The target is small ribosomal subunit protein uS7: MRRRKALVREVLPDPIYGNKVITKFINSLMYDGKKSIATKIMYGAINLIDQKGGEKKGIEVFNDAIENVKPVLEVKSRRVGGATYQVPIEVRPARQQALAIRWIIAFARKRSERTMIEKLAYELLDAANSKGSSFKKKEDTYKMAEANKAFAHYRW

The starting design is a 64-residue minibinder: GSKEKIKTYKRYLKFFQNQLKRARKDAKKMKGSKYDEELKELIEHYEREIKVLKRLIKQEEAKQ

Predicted structure:
């Protein structure tokens, strides 16, 4: 039986790196159908990362950021007999990617840097280094704050 | 890095192991009730997800 997984229409790879994830990211970054602005922001952020001269190219930082922010599990509440349980559920690969893209964009927008290009570049750099708000959001998806509370119950 | 992933997976593992202990305790208390099958399903679900986390930890440790 194969209908459990919804078919996701494939996007064209981006014209510079041949990367379908970049295309999906640009589509999610769009405001009001303004693809040209989203495209400028995406490639501008990757180019800014390149200009910083780190050990990794901007496209490698982008790929690492996406991988680091993808949640493998998410936690849902389930009630049984008046008790509420926190239940881990595996996240499908397509949803993992969609969530990572969504979180990186949302938290980049909340950053204090002057331009969206800078906001996105620094969020990607942070995420690639297992830092930043989007990475923390991925960590919190597993109810990490609740797990920390459980351990904190025995420590302070 | 792999070290951060392992630390994260171990934290999740501990959390879900505690949830499993609670579910098993409740299943014992409620044995014979209308919740028997639902608690059994929940316990089996926790057991499967704990196996996944253990496998992920082993895989990441092998990269070191």
């Amino acid at each position: 039986m194969r209908r459990r997984k919804a078919l996701v229409r494939e996007v064209l790879p981006d014209p510079i790196y041949g990367n379908k994830v970049i295309t999906k990211f640009i589509n999610s970054l769009m405001y009001d159908g303004k693809k040209s602005i989203a495209t400028k922001i995406m490639y501008g952020a990757i180019n800014l990362i390149d200009q910083k001269g780190g050990e990794k190219k901007g496209i490698e930082v982008f790929n690492d950021a996406i991988e680091n922010v993808k949640p493998v599990l998410e936690v849902k509440s389930r009630r049984v007999g008046g008790a509420t349980y926190q239940v881990p559920i595996e996240v499908r690969p397509a949803r993992q990617q969609a969530l990572a893209i969504r979180w990186i964009i949302a938290f980049a927008r909340k950053r204090s840097e002057r331009t969206m290009i800078e906001k996105l570049a620094y969020e990607l750099l942070d995420a690639a280094n297992s830092k930043g708000s989007s990475f923390k959001k991925k960590e919190d998806t597993y109810k990490m704050a609740e797990a920390n509370k459980a351990f904190a119950h025995y420590r302070w | 890095g792999s070290k951060e992933k392992i630390k994260t997976y171990k934290r999740y593992l501990k959390f879900f192991q505690n949830q499993l202990k609670r579910a098993r305790k409740d299943a014992k208390k409620m044995k014979g009730s209308k919740y028997d099958e639902e608690l059994k399903e929940l316990i089996e679900h926790y057991e499967r997800e704990i196996k996944v986390l253990k496998r992920l930890i082993k895989q990441e440790e092998a990269k070191q």

The site centres on the target's strands around Arg78, Val80 and Tyr85 through Pro88, and extends to a neighbouring helix bearing Glu139, Tyr142 and Glu146. The binder meets it with two helices. Residues numbered up to 64 here are the binder's, and all higher numbers are the target's. Every structure and binding outcome below is computed rather than measured. Each variant is built on, and compared with, the best design so far, called the template.

What happens with Arg22 to Leu, Asp26 to His, Ile50 to Val and Val52 to Leu? The variant is predicted to bind more weakly. In the template, Arg22 hydrogen-bonds to the target's Thr84 backbone and Asp26 to Tyr85. Losing those bonds may matter, but the variant cannot be placed reliably enough to tell.

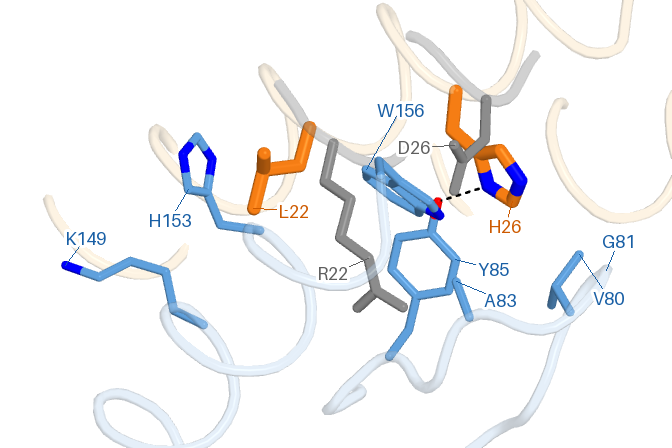
Asp26 to His and Arg22 to Leu with target Val80, Ala83 and Tyr85, showing old side chains in gray, new ones in orange and target residues in blue. Dashes in these pictures mark polar contacts in a single prediction; only those that persist from model to model count as bonds in the text.

How about Arg22 to Met, His45 to Thr, Glu49 to Tyr and Val52 to Gly? Predicted affinity is about the same, so the template stays. Tyr49 reaches beyond Pro88 to the target's Leu73, Phe151 and Arg155. However, the binder shifts and loses the salt bridge from Glu41 to Arg78, so gains and losses may cancel.

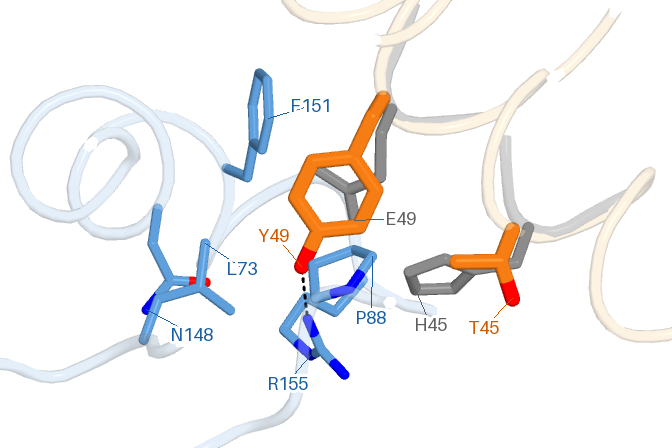
Glu49 to Tyr and His45 to Thr near target Leu73, Pro88 and Phe151, with the old binder overlaid on the new pose.

Do Phe15 to Leu, Met30 to Leu and Arg55 to Leu make a difference? The modelled interaction hardly changes, and none is kept. On the first helix, position 15 trades contact with Gln86 and Glu146 for Tyr142. Neither of the other new leucines settles against the target.

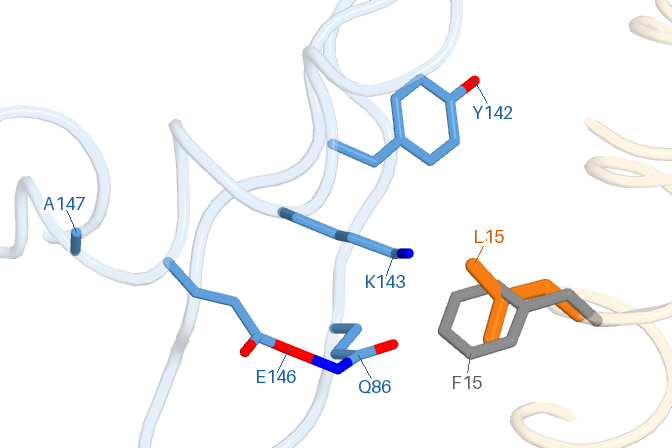
Phe15 to Leu beside target Gln86, Tyr142 and Glu146.

What if Phe15 to Leu and Arg55 to Leu come with Glu49 to Tyr? This variant is predicted to bind more tightly and becomes the template. The old Glu49 lies near the target's Glu90, a like charge. In a shifted pose, the neutral tyrosine nestles among Leu73, Pro88, Phe151 and Trp156, while Leu55 finds Tyr154. Hydrophobic side chains on the second helix plausibly suit this aromatic patch, though each swap has also appeared without a gain, suggesting that the combination matters.

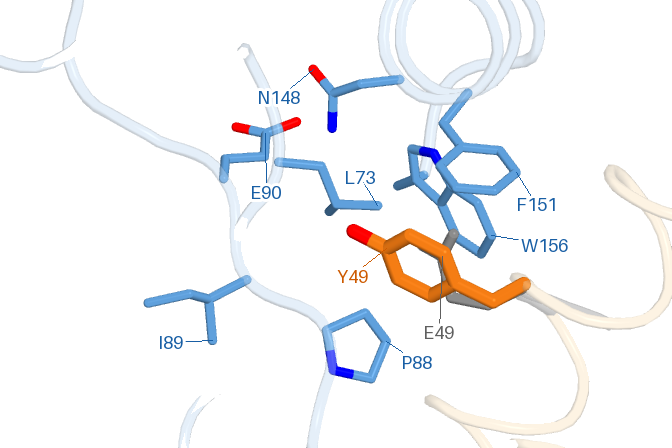
Glu49 to Tyr among target Leu73, Pro88, Glu90 and Phe151, with the old binder overlaid on the new pose.

Where do Tyr9 to Glu, Tyr46 to Trp and Tyr49 to Phe lead? Predicted binding stays roughly level, and the template stands. Glu9 drops a hydrogen bond to Glu146, Trp46 preserves one to the Gln86 backbone, and Phe49 moves toward Ile89 and Glu90 as the pose shifts. Other aromatics seem tolerable at 46 and 49 in this setting.

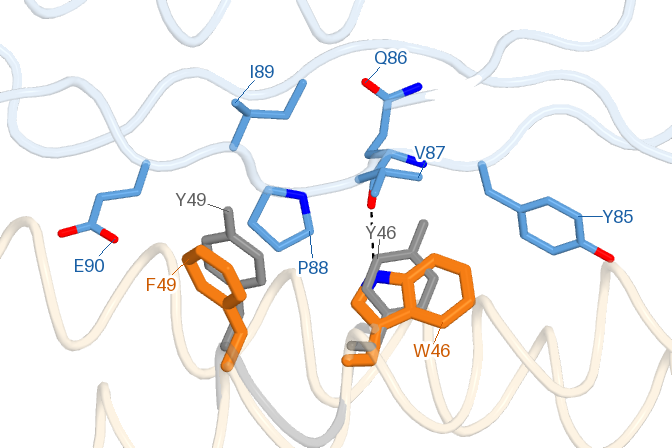
Tyr49 to Phe and Tyr46 to Trp along target Tyr85 through Glu90, with the old binder overlaid on the new pose.

What comes of Ile50 to Val, Lys51 to Phe, Val52 to Gly and Leu53 to His? The modelled interaction gets stronger, and all four carry forward. Position 51, previously free, now rests against the target's Phe151 and Tyr154. His53 turns a glancing contact into a hydrogen bond to the Lys143 backbone and packing with Met144 and Ala147. Gly52 gives up valine's packing but may let the helices approach more closely.

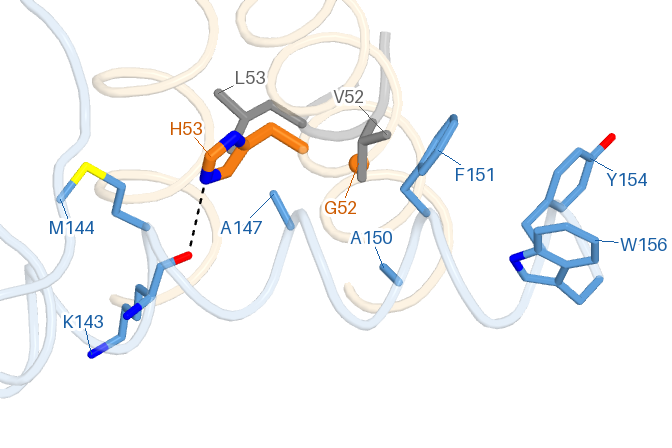
Val52 to Gly and Leu53 to His facing target Lys143, Met144, Ala147 and Phe151.

And Arg22 to Met, Glu37 to Asp, Glu38 to Asp and Glu61 to Lys? Predicted affinity is essentially unchanged, so these are set aside. Met22 exchanges the bond to Thr84 for contact with Tyr85, and the shorter Asp38 still pairs with Arg78. Positions 37 and 61 have no lasting target contact either way.

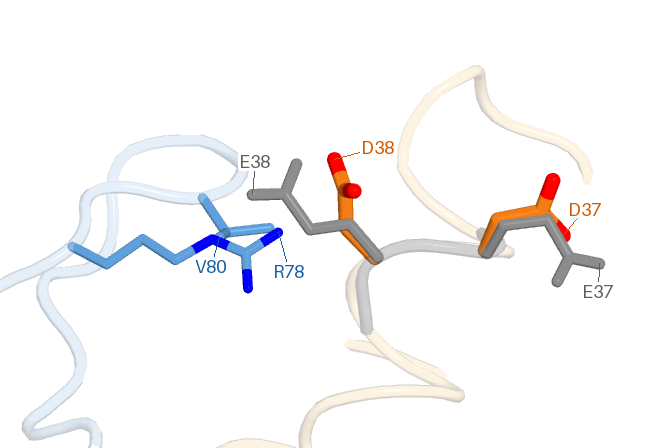
Glu38 to Asp and Glu37 to Asp with target Arg78 and Val80.

How does the binder fare with Lys5 to Arg, Leu15 to Tyr, Asp26 to Met and Phe51 to Glu? It is predicted to bind far more weakly. With no trustworthy pose, the only clues come from the template: the swaps remove Asp26's bond to Tyr85 and put a charge where Phe51 meets aromatic rings.

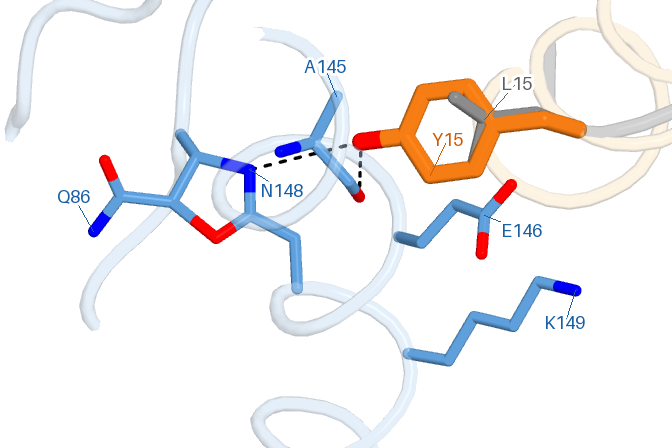
Leu15 to Tyr with target Gln86, Glu146 and Lys149, with the old binder overlaid on the new pose.

What do Lys7 to Arg, Glu38 to Asp, His45 to Thr and Glu61 to Lys bring? Together they are predicted to improve binding, and this variant becomes the template. Thr45 sits against Pro88, where the histidine no longer holds a contact. Asp38 retains the Arg78 salt bridge, and Tyr12 gains a hydrogen bond to Asp140. Arg7 and Lys61 stay out of the interface. All but the swap at 7 have appeared in neutral variants, and no single one can be credited.

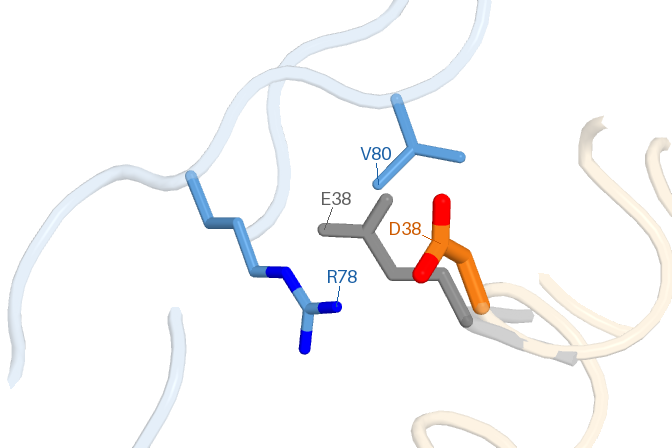
Glu38 to Asp beside target Arg78 and Val80.

What is the effect of Arg22 to Lys, Met30 to Leu and His53 to Thr? Predicted affinity is much lower. Lys22 reproduces arginine's contacts, but Leu30 only grazes Gly81, and Thr53 loses both Ala147 and the bond to the Lys143 backbone. Threonine may be too short to stand in for histidine.

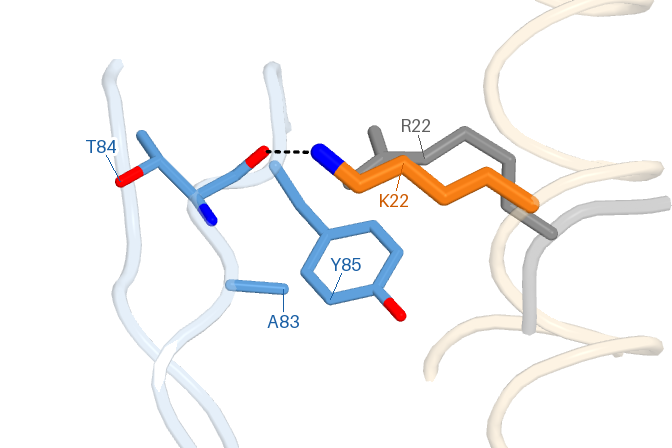
Arg22 to Lys near target Ala83, Thr84 and Tyr85.

How do Lys5 to Asp, Tyr12 to Met, Tyr46 to Trp and Tyr49 to Glu play out? The modelled interaction gets far weaker. Asp5 gains a salt bridge to Lys143 and Trp46 keeps its backbone bond, but Met12 lacks tyrosine's hydrogen bonds to Asp140. Glu49 still bonds to Asn148 while losing Leu73, Met144 and Ala147, a nonpolar patch that probably suits a ring better than a charge.

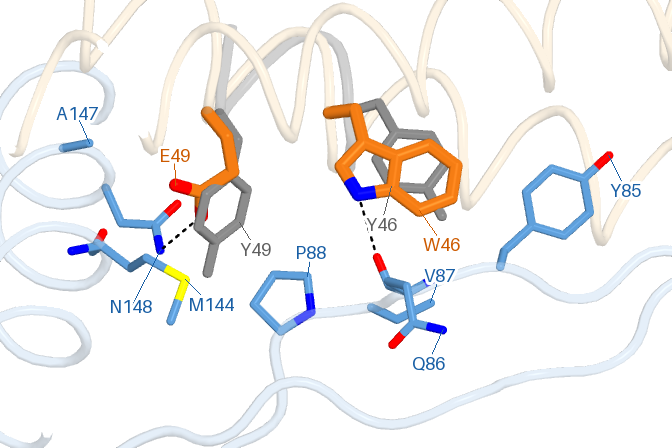
Tyr49 to Glu and Tyr46 to Trp with target Gln86, Pro88, Met144 and Asn148.

What about Tyr12 to Lys, Asp26 to Gly and Thr45 to Trp? These swaps are predicted to impair binding severely. They replace the residues touching Asp140, Tyr85 and Pro88, respectively, and glycine can also loosen a helix. No dependable pose emerges to separate these possibilities.

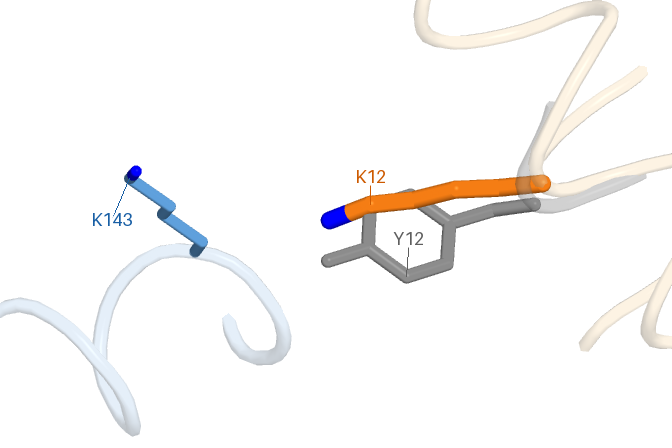
Tyr12 to Lys with target Lys143, the old binder overlaid on the new pose.

What follows from Arg11 to Asp, Arg22 to Tyr, Phe51 to Val and Leu55 to Ile? The variant is predicted to bind much more weakly. Reversing the charge at 11 removes a salt bridge to Asp140, Tyr22 loses the Thr84 bond, and the smaller Val51 no longer reaches Tyr154. Ile55 keeps leucine's partners, making it a less likely cause.

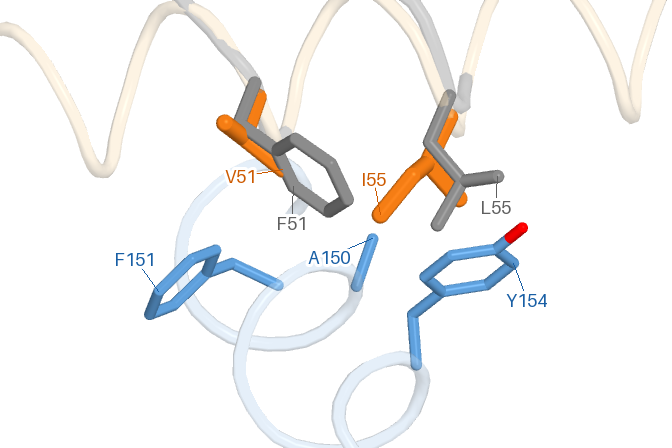
Leu55 to Ile and Phe51 to Val against target Ala150, Phe151 and Tyr154.

Does anything change with Leu15 to Ser, Glu41 to Asp, Phe51 to Ile and Leu56 to Asn? Predicted affinity is lower. Ile51 retains both aromatic partners, but Asp41 falls short of a salt bridge with Arg78. Asn56 bonds to the Glu146 backbone, which may not repay the loss of leucine's nonpolar contact with Ala147 and Ala150.

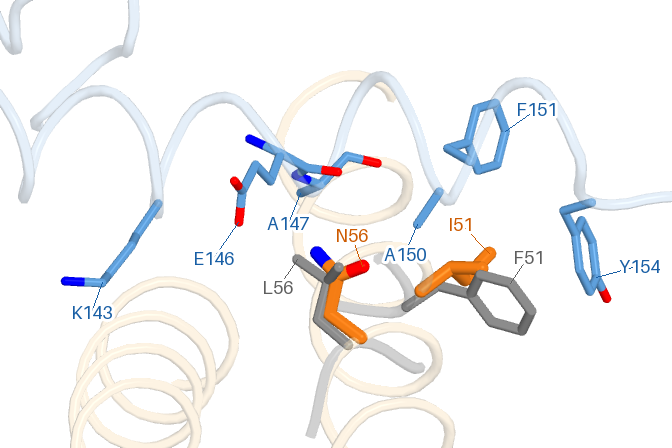
Leu56 to Asn and Phe51 to Ile along target Glu146, Ala150, Phe151 and Tyr154.

How do Leu15 to Ile, Asp26 to Lys, Tyr46 to Phe and Arg48 to Lys compare with the template? The modelled interaction gets weaker. Without a hydroxyl, Phe46 cannot bond to the Gln86 backbone, and Lys26 leaves Tyr85 for the Gly81 backbone. Contacts with Val87 and Pro88 also slip, suggesting a looser fit along the target's strand.

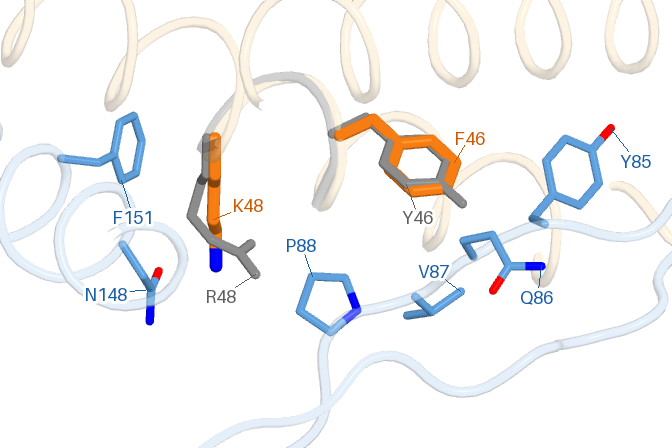
Tyr46 to Phe and Arg48 to Lys with target Tyr85, Gln86 and Phe151.

What happens with Asp26 to Phe, Arg48 to Lys, Phe51 to Val and His53 to Asp? The set is predicted to impair binding sharply. The hydrogen bonds from 26 to Tyr85 and from 53 to Lys143 disappear, as does the contact from 51 to Tyr154. Phe26 finds Val80 and Ala83, and Lys48 bonds to Asn148, but these apparently cannot compensate.

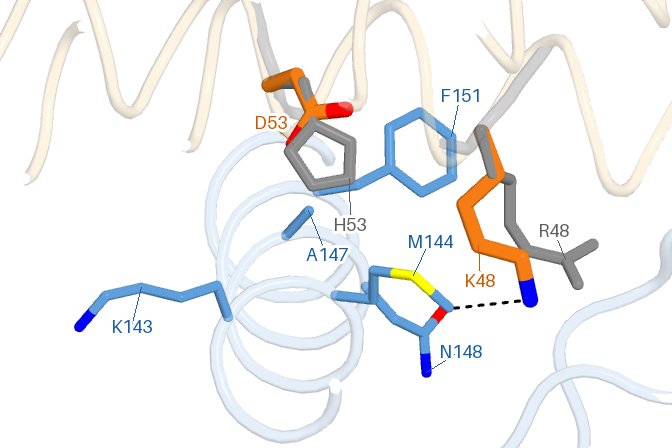
Arg48 to Lys and His53 to Asp facing target Lys143, Ala147, Asn148 and Phe151.

Where do Arg22 to Lys, Tyr49 to Val and Lys54 to Arg take the design? Predicted affinity is far lower. Lys22 keeps arginine's contacts and position 54 stays clear of the target, so suspicion falls on Val49. It touches Met144 and Phe151 but loses Leu73, Pro88, Ala147 and the hydrogen bond to Asn148.

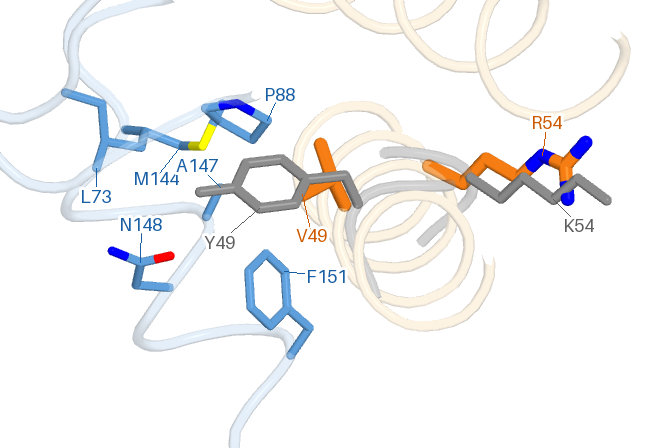
Tyr49 to Val and Lys54 to Arg with target Leu73, Pro88, Met144 and Asn148.

The best design is the template completed by Lys7 to Arg, Glu38 to Asp, His45 to Thr and Glu61 to Lys. It also inherits Leu15, Tyr49, Val50, Phe51, Gly52, His53 and Leu55. It is predicted to bind far more tightly than the start, with moderate confidence in the modelled interface.

Its sequence is: GSKEKIRTYKRYLKLFQNQLKRARKDAKKMKGSKYDEDLKELIETYERYVFGHKLLIKQEKAKQ

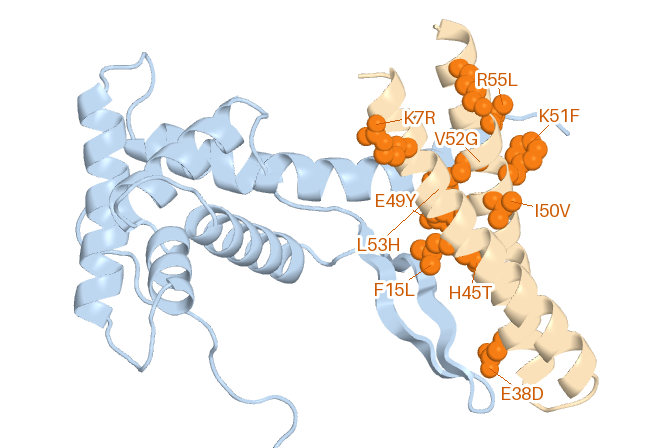
The whole final complex, with the target in pale blue, the binder in pale orange and side chains that differ from the start as orange spheres.

The predictions favor a binder that engages the target's strands and helix together, although swaps always come in groups, so each position's preference is an inference. A large aromatic at 49 spans both surfaces, with tyrosine also bonding to Asn148. Along the target's helix, they favor histidine at 53 for the Lys143 backbone, hydrophobic Phe51, Leu55 and Leu56 around Ala150, Phe151 and Tyr154, and Arg11 and Tyr12 as partners for Asp140. Along the strands, they favor Asp26 bonding to Tyr85, an aromatic hydrogen-bond donor at 46, a compact threonine at 45, and acids at 38 and 41 that reach Arg78.

The changes to avoid, by the same predictions, are acidic or small side chains at 49, 51 and 53, a charge reversal at 11, and swaps that remove the hydrogen bonds made by Tyr12, Asp26 or Tyr46.